Target, 14-3-3-like protein 16R from oil palm (Elaeis guineensis var. tenera): MAGAREKNMYMAKLAEKANRYDEMVEFMENVAAAAAAEGMELTLEERDLLLVAYRTIVNDRRKSRQIVSSTEQEESRGNEDYAADIRDLRAKIEDDLTSRCAGILRLLDASLIPSASAAHSKVFYNKMKGDFHRYLAELKTGSEREDAANSALAAYNSAQDIAMAELAWSHPIRLNLCVGFSVFYYRILDSPGQARTLARQALDGANAEHEASRRLMQRIRDNLASWTPDTEPDRSDDSDDSDDS

Starting binder, a nanobody of 124 residues: QVQLQESGGGLVQPGGSLRLSCAASGRLLSLFVLGWFRQAPGKGREFVASINWGDGKTDYTDSVKGRFTISRDNAKNTMYLQMNNLKPEDTATYYCARGVPKSGRLSLEEADHWGQGTQVTVSS

The predicted pose of the binder on its target:
């Protein structure tokens, strides 16, 4: 007889096929809660599906925010008729985005990171923590941005330390960490030299053993090219985990 | 977007004093370490002093300890280097830099932005 954990996994996969990612998140949260109650960690499949669910809903809202923010800038230059309504829509999207990031960050801190035993799982979850704090830093200002950026930096450094000690250069999880961490340096910290250095180190150390590794290396190469000294690329010129699927 | 602008260099006699300033622009300074590096003619850039903008912790190369004092003014986003008892070997172009070091001291490789430099010449 299938238990509740197994049923929620089945339903999460079905929700993914049906493009019902909000429900997919709920099913995967139930899987994580069941694992925590049993004192167990997530399986690799469960971990990956949890990421897919949260990444999809958060990145969808990040894109919505970009569109609304661009429209808000256009209206401020010429026509104020809709300015307050556009600002209110952006604020609603930002509140939703903040709530979703807080949800996964709570889960990471309360159970996923503490229960991770394998090095690759520790790197995976700390990289996730870095990413979702980076998304908060994108939308926050003042001390809230500082707090989010500092939390992202600490999480990425934790992941990097473990990856350097335990994972091969070509490991897809290590390469994916490089993508997120280098984008953090470039876009959040305005540290293009450190972003390029990290990208080059990964490319120098890695080889294309797997299709996932080859794809991630190509993304790193593309990002590095977009960060040329004679061009100040915006955030749309590089890519992060929103392009993983 | 990030700019670092040094000032305060000049010619001074041995035993004299100078105060260098570095005006820093940008957000998130509290996450960075700001520092001074110097480059004598024909030599590489070497670390002089740094200050963590968030907690105020300082670090110095051995040859300047007791003579140089680094400080910051958070309201003006400005770092200072007070250089006392200057010696001919302190002659160099002094550069302001920032970065996010993994350890406490800002290394040359970790510096992500540099100022244009200000000349300090110690000579009679």
């Amino acid at each position: 007889m299938a238990g509740a954990r197994e049923k929620n996994m089945y339903m999460a996969k079905l929700a993914e096929k049906a493009n019902r990612y909000d429900e997919m998140v709920e099913f995967m949260e139930n899987v994580a809660a069941a694992a925590a109650a049993e004192g167990m960690e997530l399986t690799l499949e469960e971990r990956d599906l949890l990421l897919v669910a949260y990444r999809t809903i958060v990145n969808d809202r990040r894109k919505s925010r970009q569109i609304v923010s661009s429209t808000e800038q256009e209206e401020s230059r010429g026509n104020e008729d809709y300015a307050a309504d556009i600002r209110d829509l952006r604020a609603k999207i930002e509140d939703d985005l903040t709530s979703r990031c807080a949800g996964i960050l709570r889960l990471l801190d309360a159970s996923l990171i503490p229960s991770a035993s394998a090095a690759h799982s520790k790197v995976f979850y700390n990289k996730m923590k870095g990413d979702f704090h980076r998304y908060l830093a994108e939308l926050k200002t003042g001390s809230e941005r500082e707090d989010a950026a500092n939390s992202a930096l600490a999480a990425y450094n934790s992941a990097q330390d473990i990856a350097m000690a335990e994972l091969a250069w070509s490991h897809p999880i290590r390469l994916n960490l490089c993508v997120g961490f280098s984008v953090f340096y470039y876009r959040i910290l305005d540290s293009p030299g450190q972003a390029r250095t990290l990208a080059r180190q990964a490319l120098d150390g890695a080889n294309a053993e797997h299709e996932a590794s080859r794809r991630l290396m190509q993304r790193i190469r593309d990002n590095l090219a977009s960060w040329t000294p004679d061009t100040e690329p915006d955030r749309s010129d590089d890519s992060d985990d929103s392009d993983d699927s | 977007q990030v700019q670092l602008q040094e000032s305060g260099g000049g010619l001074v006699q041995p035993g004299g004093s100078l105060r260098l300033s570095c005006a820093a622009s940008g957000r998130l300074l509290s996450l960075f370490v700001l520092g001074w590096f110097r480059q004598a003619p024909g030599k590489g850039r070497e670390f002089v002093a740094s200050i963590n903008w968030g907690d105020g912790k300082t670090d110095y190369t051995d040859s300047v300890k007791g003579r140089f004092t680094i400080s910051r003014d958070n309201a003006k986003n400005t770092m200072y280097l007070q250089m006392n008892n200057l010696k001919p070997e302190d002659t160099a172009t002094y550069y302001c830099a920032r970065g996010v070091p993994k350890s406490g001291r800002l290394s040359l490789e970790e510096a992500d932005h540099w100022g244009q430099g200000t000349q300090v010449t110690v000579s009679s």

The site is mostly helical. It includes the target's Arg145, Glu146, Ala149, Asn150, Leu153 and Met164, then Tyr185, Ile188 and Leu189, which lead through a loop at Asp190 and Ser191 into Pro192, Gly193 and Gln194. The nanobody meets it mainly with its CDR1 and CDR3 loops. Numbering is sequential along each chain, with no antibody scheme, so every residue here numbered above 124 is the target's. All structures and binding effects below come from calculation, not experiment.

## Mutant 1: position 100

In CDR3, Val100 rests against the target's Leu153, and its backbone hydrogen-bonds to Gln194. What happens with threonine in place of Val100?

Prediction: The mutant ranks about level with the starting design, which is kept. Threonine still touches Leu153 but loses the bond to Gln194, while the binder's Arg98 gains one to Ser191. Threonine's valine-like shape may be enough to preserve the fit.

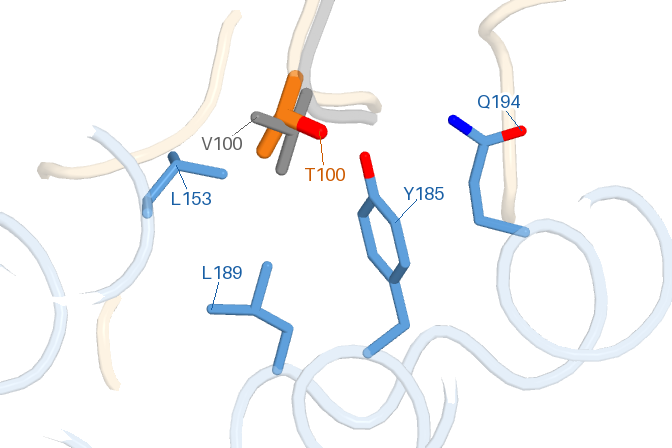
Threonine in place of Val100, near Leu153 and Gln194, with the old side chain gray, the new one orange and target residues blue. In every panel, a dashed line is a polar contact in that particular model; the text follows the consensus of the predictions, so the two can differ.

## Mutant 2: position 27

Arg27, in CDR1, lies close to another positive charge, the target's Arg145. How does glutamate in place of Arg27 fare?

Prediction: Predicted affinity is much higher, and this becomes the best design so far. Glu27 forms a salt bridge with Arg145. Trading repulsion for attraction plausibly helps, though one comparison cannot establish the cause.

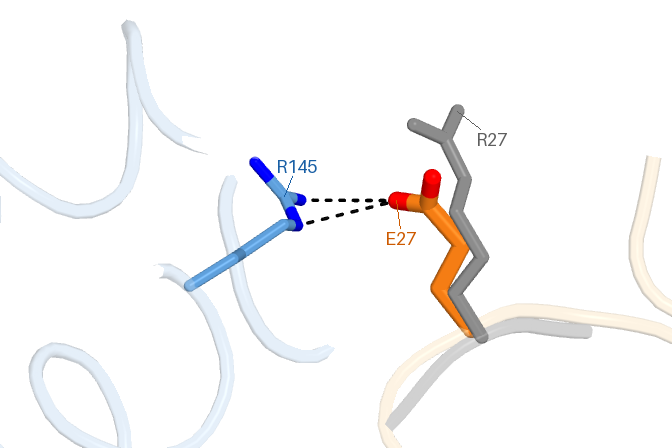
Glutamate in place of Arg27, with the target's Arg145.

## Mutant 3: position 112

In the best design so far, Asp112 of CDR3 lies against the target's Ser191, Pro192 and Gly193 and hydrogen-bonds to the backbone of Gly193 and Gln194. What does glutamate in place of Asp112 do?

Prediction: This is a better predicted binder, and Glu112 is carried forward alongside Glu27. The contacts are unchanged, so they do not explain the gain. Perhaps the longer side chain reaches the same backbone groups with less strain.

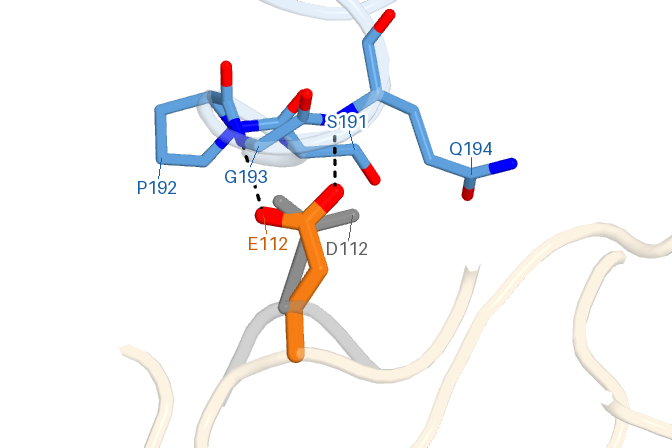
Glutamate in place of Asp112, with the target's Ser191, Pro192, Gly193 and Gln194.

## Mutant 4: position 27

Glu27 makes its salt bridge to the target's Arg145. With Glu112 now present, what is the effect of arginine in place of Glu27?

Prediction: The ranking hardly moves, and Glu27 stays. The salt bridge gives way to neighboring positive charges again, yet the large difference seen in mutant 2 does not reappear. The contacts do not say why, so glutamate's advantage is uncertain and may depend on the rest of the design.

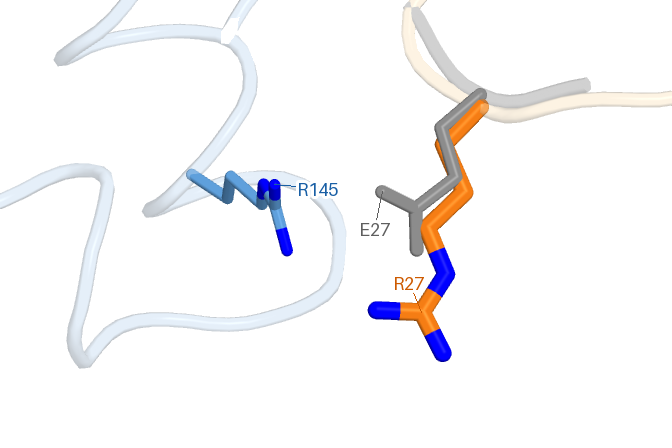
Arginine in place of Glu27, with the target's Arg145.

## Mutant 5: position 98

Arg98, in CDR3, donates a hydrogen bond to the backbone of the target's Leu189. What follows from glutamate in place of Arg98?

Prediction: The calculation strongly disfavors it, and Arg98 is retained. Glu98 has no stable contact with the target, and the binder's framework residue Val2 loses its contact with Asp190. A carboxylate cannot donate to a backbone carbonyl, and the nearby Asp190 may also repel it.

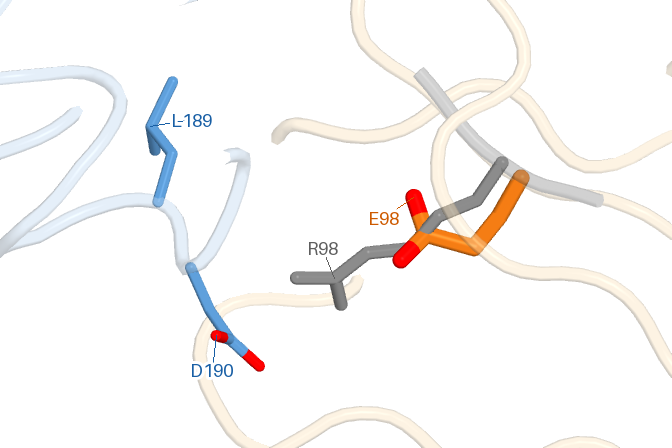
Glutamate in place of Arg98, with the target's Leu189 and Asp190.

## Mutant 6: position 31

Leu31, in CDR1, sits against the target's Ala149 and Asn150. How does methionine in place of Leu31 compare?

Prediction: Predicted affinity is essentially unchanged, so Leu31 remains. Methionine keeps those contacts and also reaches Leu153 and Leu189. Either nonpolar side chain seems to suit this patch, and touching more of it brings no evident benefit.

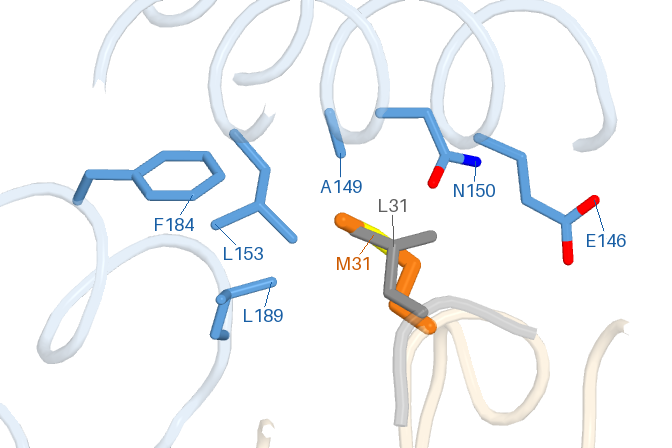
Methionine in place of Leu31, with the target's Ala149, Asn150, Leu153 and Leu189.

## Mutant 7: position 99

Gly99, in CDR3, only grazes the target's Gln194. What happens with lysine in place of Gly99?

Prediction: The mutant underperforms in silico and is set aside. Lysine also makes only glancing contact with Gln194, although the binder's Val100 now packs against Tyr185, Leu189 and Gln194. These gains do not account for the decline. The loop may need glycine's flexibility or small size.

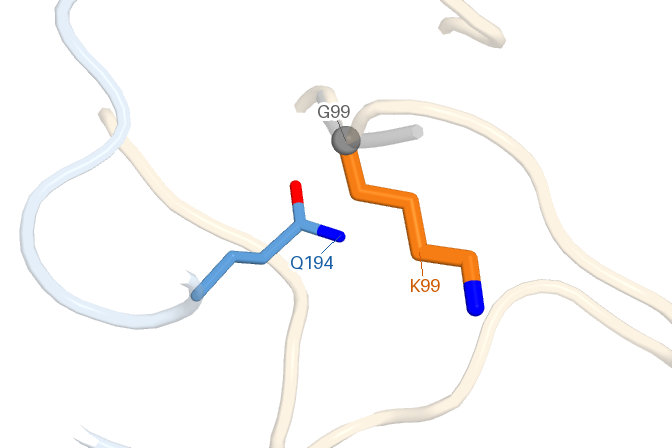
Lysine in place of Gly99, with the target's Gln194.

## Mutant 8: position 112

Glu112 covers the target's Ser191, Pro192 and Gly193, with hydrogen bonds to the backbone of Gly193 and Gln194. What about glutamine in place of Glu112?

Prediction: It ranks far lower, and Glu112 is kept. Glutamine touches Ser191, Gly193 and Gln194 and still bonds to Gly193, but the Pro192 contact and the bond to Gln194 are gone. A helix begins here, and the exposed NH groups in a helix's first turn welcome a negative charge. That probably explains why aspartate and glutamate both suit this spot more than a neutral amide.

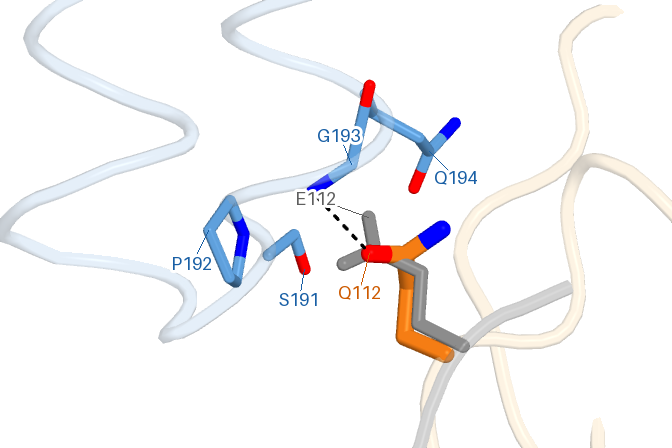
Glutamine in place of Glu112, with the target's Ser191, Pro192, Gly193 and Gln194.

## Mutant 9: position 100

Val100 still packs against the target's Leu153 and bonds through its backbone to Gln194. How does isoleucine in place of Val100 fare?

Prediction: The calculation favors it, and the best design so far now carries Glu27, Ile100 and Glu112. Isoleucine has the same partners as valine. It keeps the branched shape and adds a carbon, which may fill the space beside Leu153 more snugly.

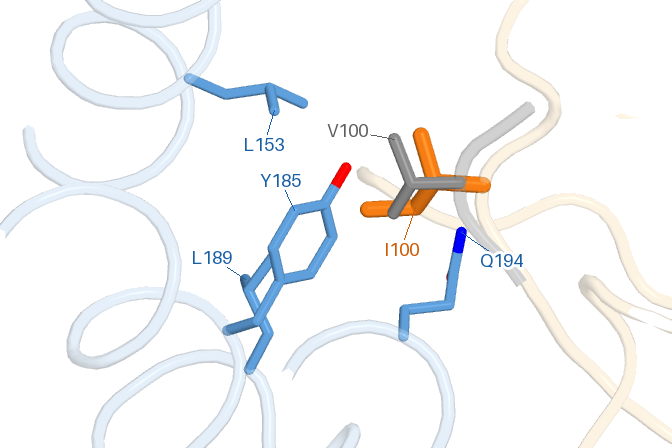
Isoleucine in place of Val100, with the target's Leu153, Tyr185, Leu189 and Gln194.

## Mutant 10: position 98

In this design Arg98 hydrogen-bonds to the backbone of the target's Leu189 and Asp190. What does asparagine in place of Arg98 do?

Prediction: The result is a poorer predicted binder, so Arg98 stays. Asn98 holds no lasting contact with the target. The binder's Gln1, Val2 backbone and His113 make new contacts with Asp190, but Val2 stops packing against it and Phe32 loses Leu189. Asparagine can donate hydrogen bonds, yet is probably too short to reach arginine's partners.

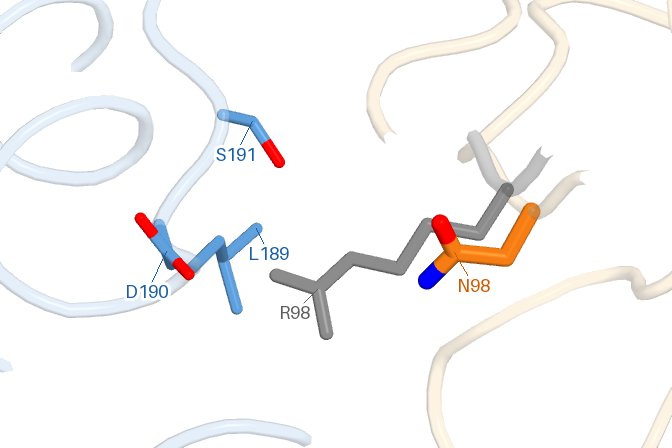
Asparagine in place of Arg98, with the target's Leu189, Asp190 and Ser191.

## Mutant 11: position 30

Ser30, in CDR1, now just brushes the target's Glu146 and Asn150. What is the effect of aspartate in place of Ser30?

Prediction: Predicted affinity is much lower, and the substitution is dropped. Asp30 puts a negative charge next to Glu146, and repulsion is the likely cost. A new hydrogen bond from the binder's Glu112 to Ser191 does not make up for it. Even a position with little contact can be sensitive to charge.

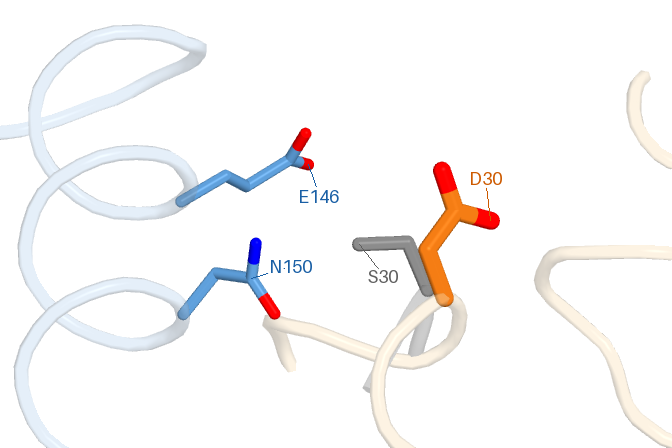
Aspartate in place of Ser30, with the target's Glu146 and Asn150.

## Mutant 12: position 113

His113, in CDR3, hydrogen-bonds to the backbone of the target's Asp190. How does lysine in place of His113 compare?

Prediction: The two perform about equally in silico, and His113 is kept. Lysine gives up the backbone bond but lies against Asp190 and forms a salt bridge with it, while the binder's Val2 gains a backbone hydrogen bond to the same residue. The new interactions may simply offset the lost one.

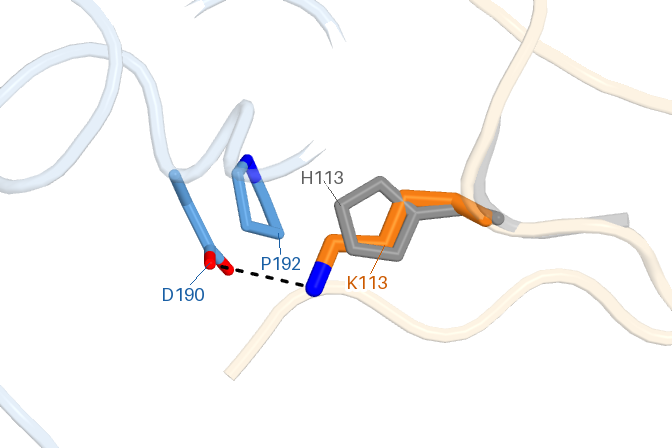
Lysine in place of His113, with the target's Asp190 and Pro192.

## Mutant 13: position 27

Glu27 remains paired with the target's Arg145. What happens with tryptophan in place of Glu27?

Prediction: This mutant ranks lower, leaving Glu27 in place. The ring packs against Arg145 with no salt bridge, and the binder's Val2 gains a backbone hydrogen bond to Asp190. Since arginine lost the bridge without a clear penalty in mutant 4, tryptophan's bulky, nonpolar ring may be part of the problem.

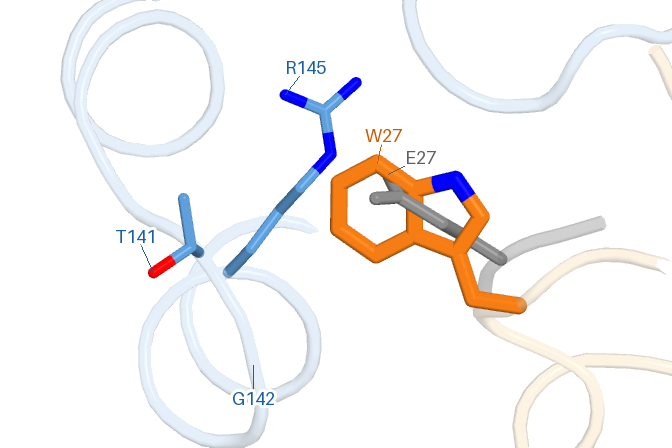
Tryptophan in place of Glu27, with the target's Thr141, Gly142 and Arg145.

## Mutant 14: position 31

Leu31 lies on the target's helix at Ala149 and Asn150. What follows from aspartate in place of Leu31?

Prediction: It is a far poorer predicted binder and is not carried forward. The calculation cannot place the mutant reliably on the target, so no new contacts can be described. Leucine and methionine both suit this largely nonpolar patch, where burying a charge would probably be costly.

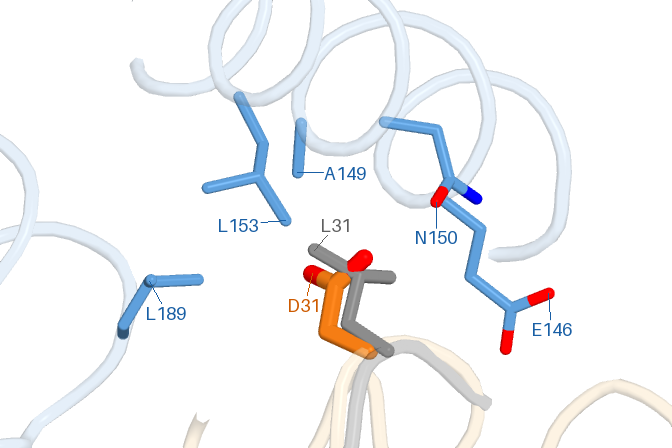
Aspartate in place of Leu31, laid onto the earlier design's pose, with the target's Glu146, Ala149, Asn150, Leu153 and Leu189.

## Mutant 15: position 98

Arg98 reaches the backbone of the target's Leu189 and Asp190 with hydrogen bonds. How does tyrosine in place of Arg98 fare?

Prediction: The mutant underperforms badly in silico, and Arg98 is retained. Like glutamate and asparagine, tyrosine finds no consistent partner on the target. Size alone is apparently not enough, and the position seems to need arginine's long, flexible chain and positively charged donor group.

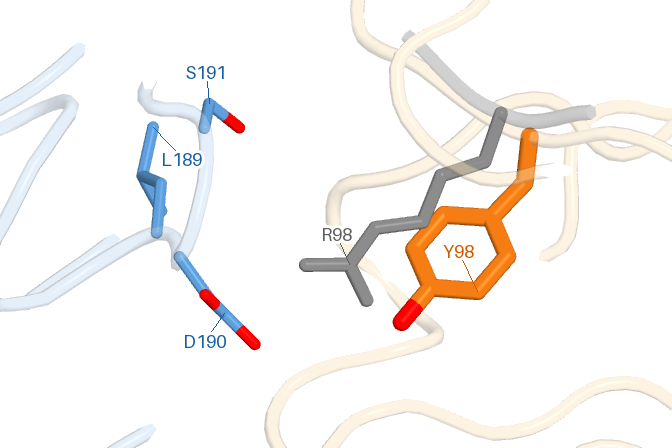
Tyrosine in place of Arg98, with the target's Leu189, Asp190 and Ser191.

## Mutant 16: position 100

Ile100 packs against the target's Leu153, and its backbone hydrogen-bonds to Gln194. What does proline in place of Ile100 do?

Prediction: It is heavily disfavored by the calculation, so Ile100 stays. Pro100 touches Gln194 without bonding to it, and the binder's Pro101 takes over the Leu153 contact. Glu112 loses its bond to the Gln194 backbone, while Val2 and Arg98 gain bonds to Asp190 and Ser191, respectively. Threonine also lost the bond from position 100 without harm, so the likelier cause is that proline's rigid ring reshapes CDR3.

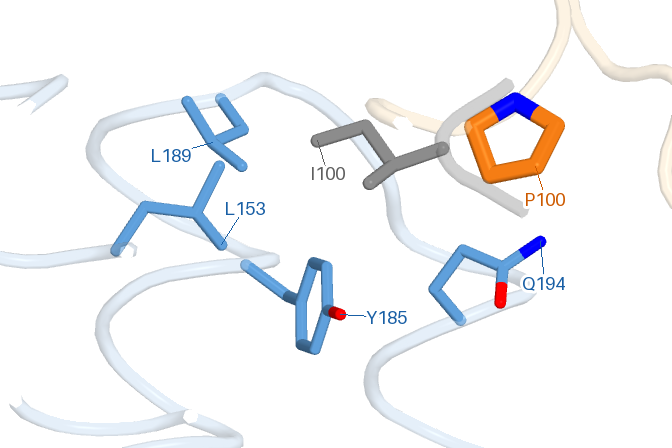
Proline in place of Ile100, with the target's Leu153, Tyr185, Leu189 and Gln194.

## The resulting design

The overall best is mutant 9, with glutamate in place of Arg27, isoleucine in place of Val100 and glutamate in place of Asp112. It ranks far higher than the starting design, and its interface is predicted with confidence.

Its sequence: QVQLQESGGGLVQPGGSLRLSCAASGELLSLFVLGWFRQAPGKGREFVASINWGDGKTDYTDSVKGRFTISRDNAKNTMYLQMNNLKPEDTATYYCARGIPKSGRLSLEEAEHWGQGTQVTVSS

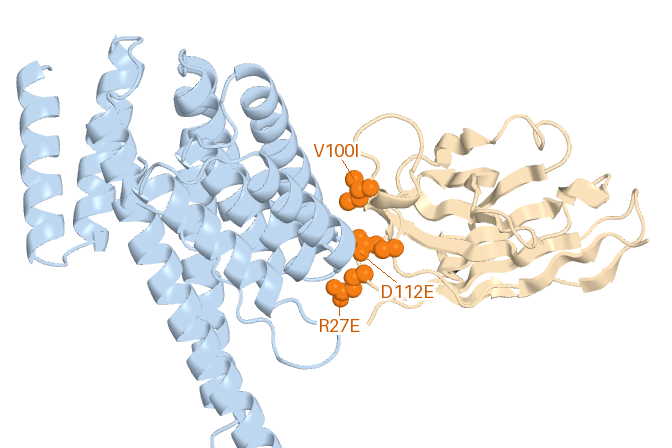
The whole final complex, with the target pale blue, the binder pale orange and the side chains that differ from the start as orange spheres.

## What this target wants

Around the target's Leu189 to Gln194, the predictions favor side chains that bond to backbone. The binder needs arginine at 98 for Leu189 and Asp190, and an acid at 112, preferably glutamate, for Gly193 and Gln194. Histidine and lysine serve about equally at 113.

On the helical surface, they favor nonpolar side chains: isoleucine at 100 against Leu153, and leucine or methionine at 31 against Ala149 and Asn150. Glutamate is the preferred choice at 27, opposite Arg145, though its lead over arginine vanishes once Glu112 is present. The binder's Val2, Leu28, Phe32 and Lys102 also contribute contacts, to Asp190, the Arg145 helix and Ile188, Leu189, and Met164 respectively, but their preferences are untested.

The predictions argue against aspartate at 30 or 31, any of the tested replacements for Arg98, glutamine at 112 and proline at 100, and less strongly against tryptophan at 27 and lysine at 99. Extra contacts alone do not reliably raise predicted affinity.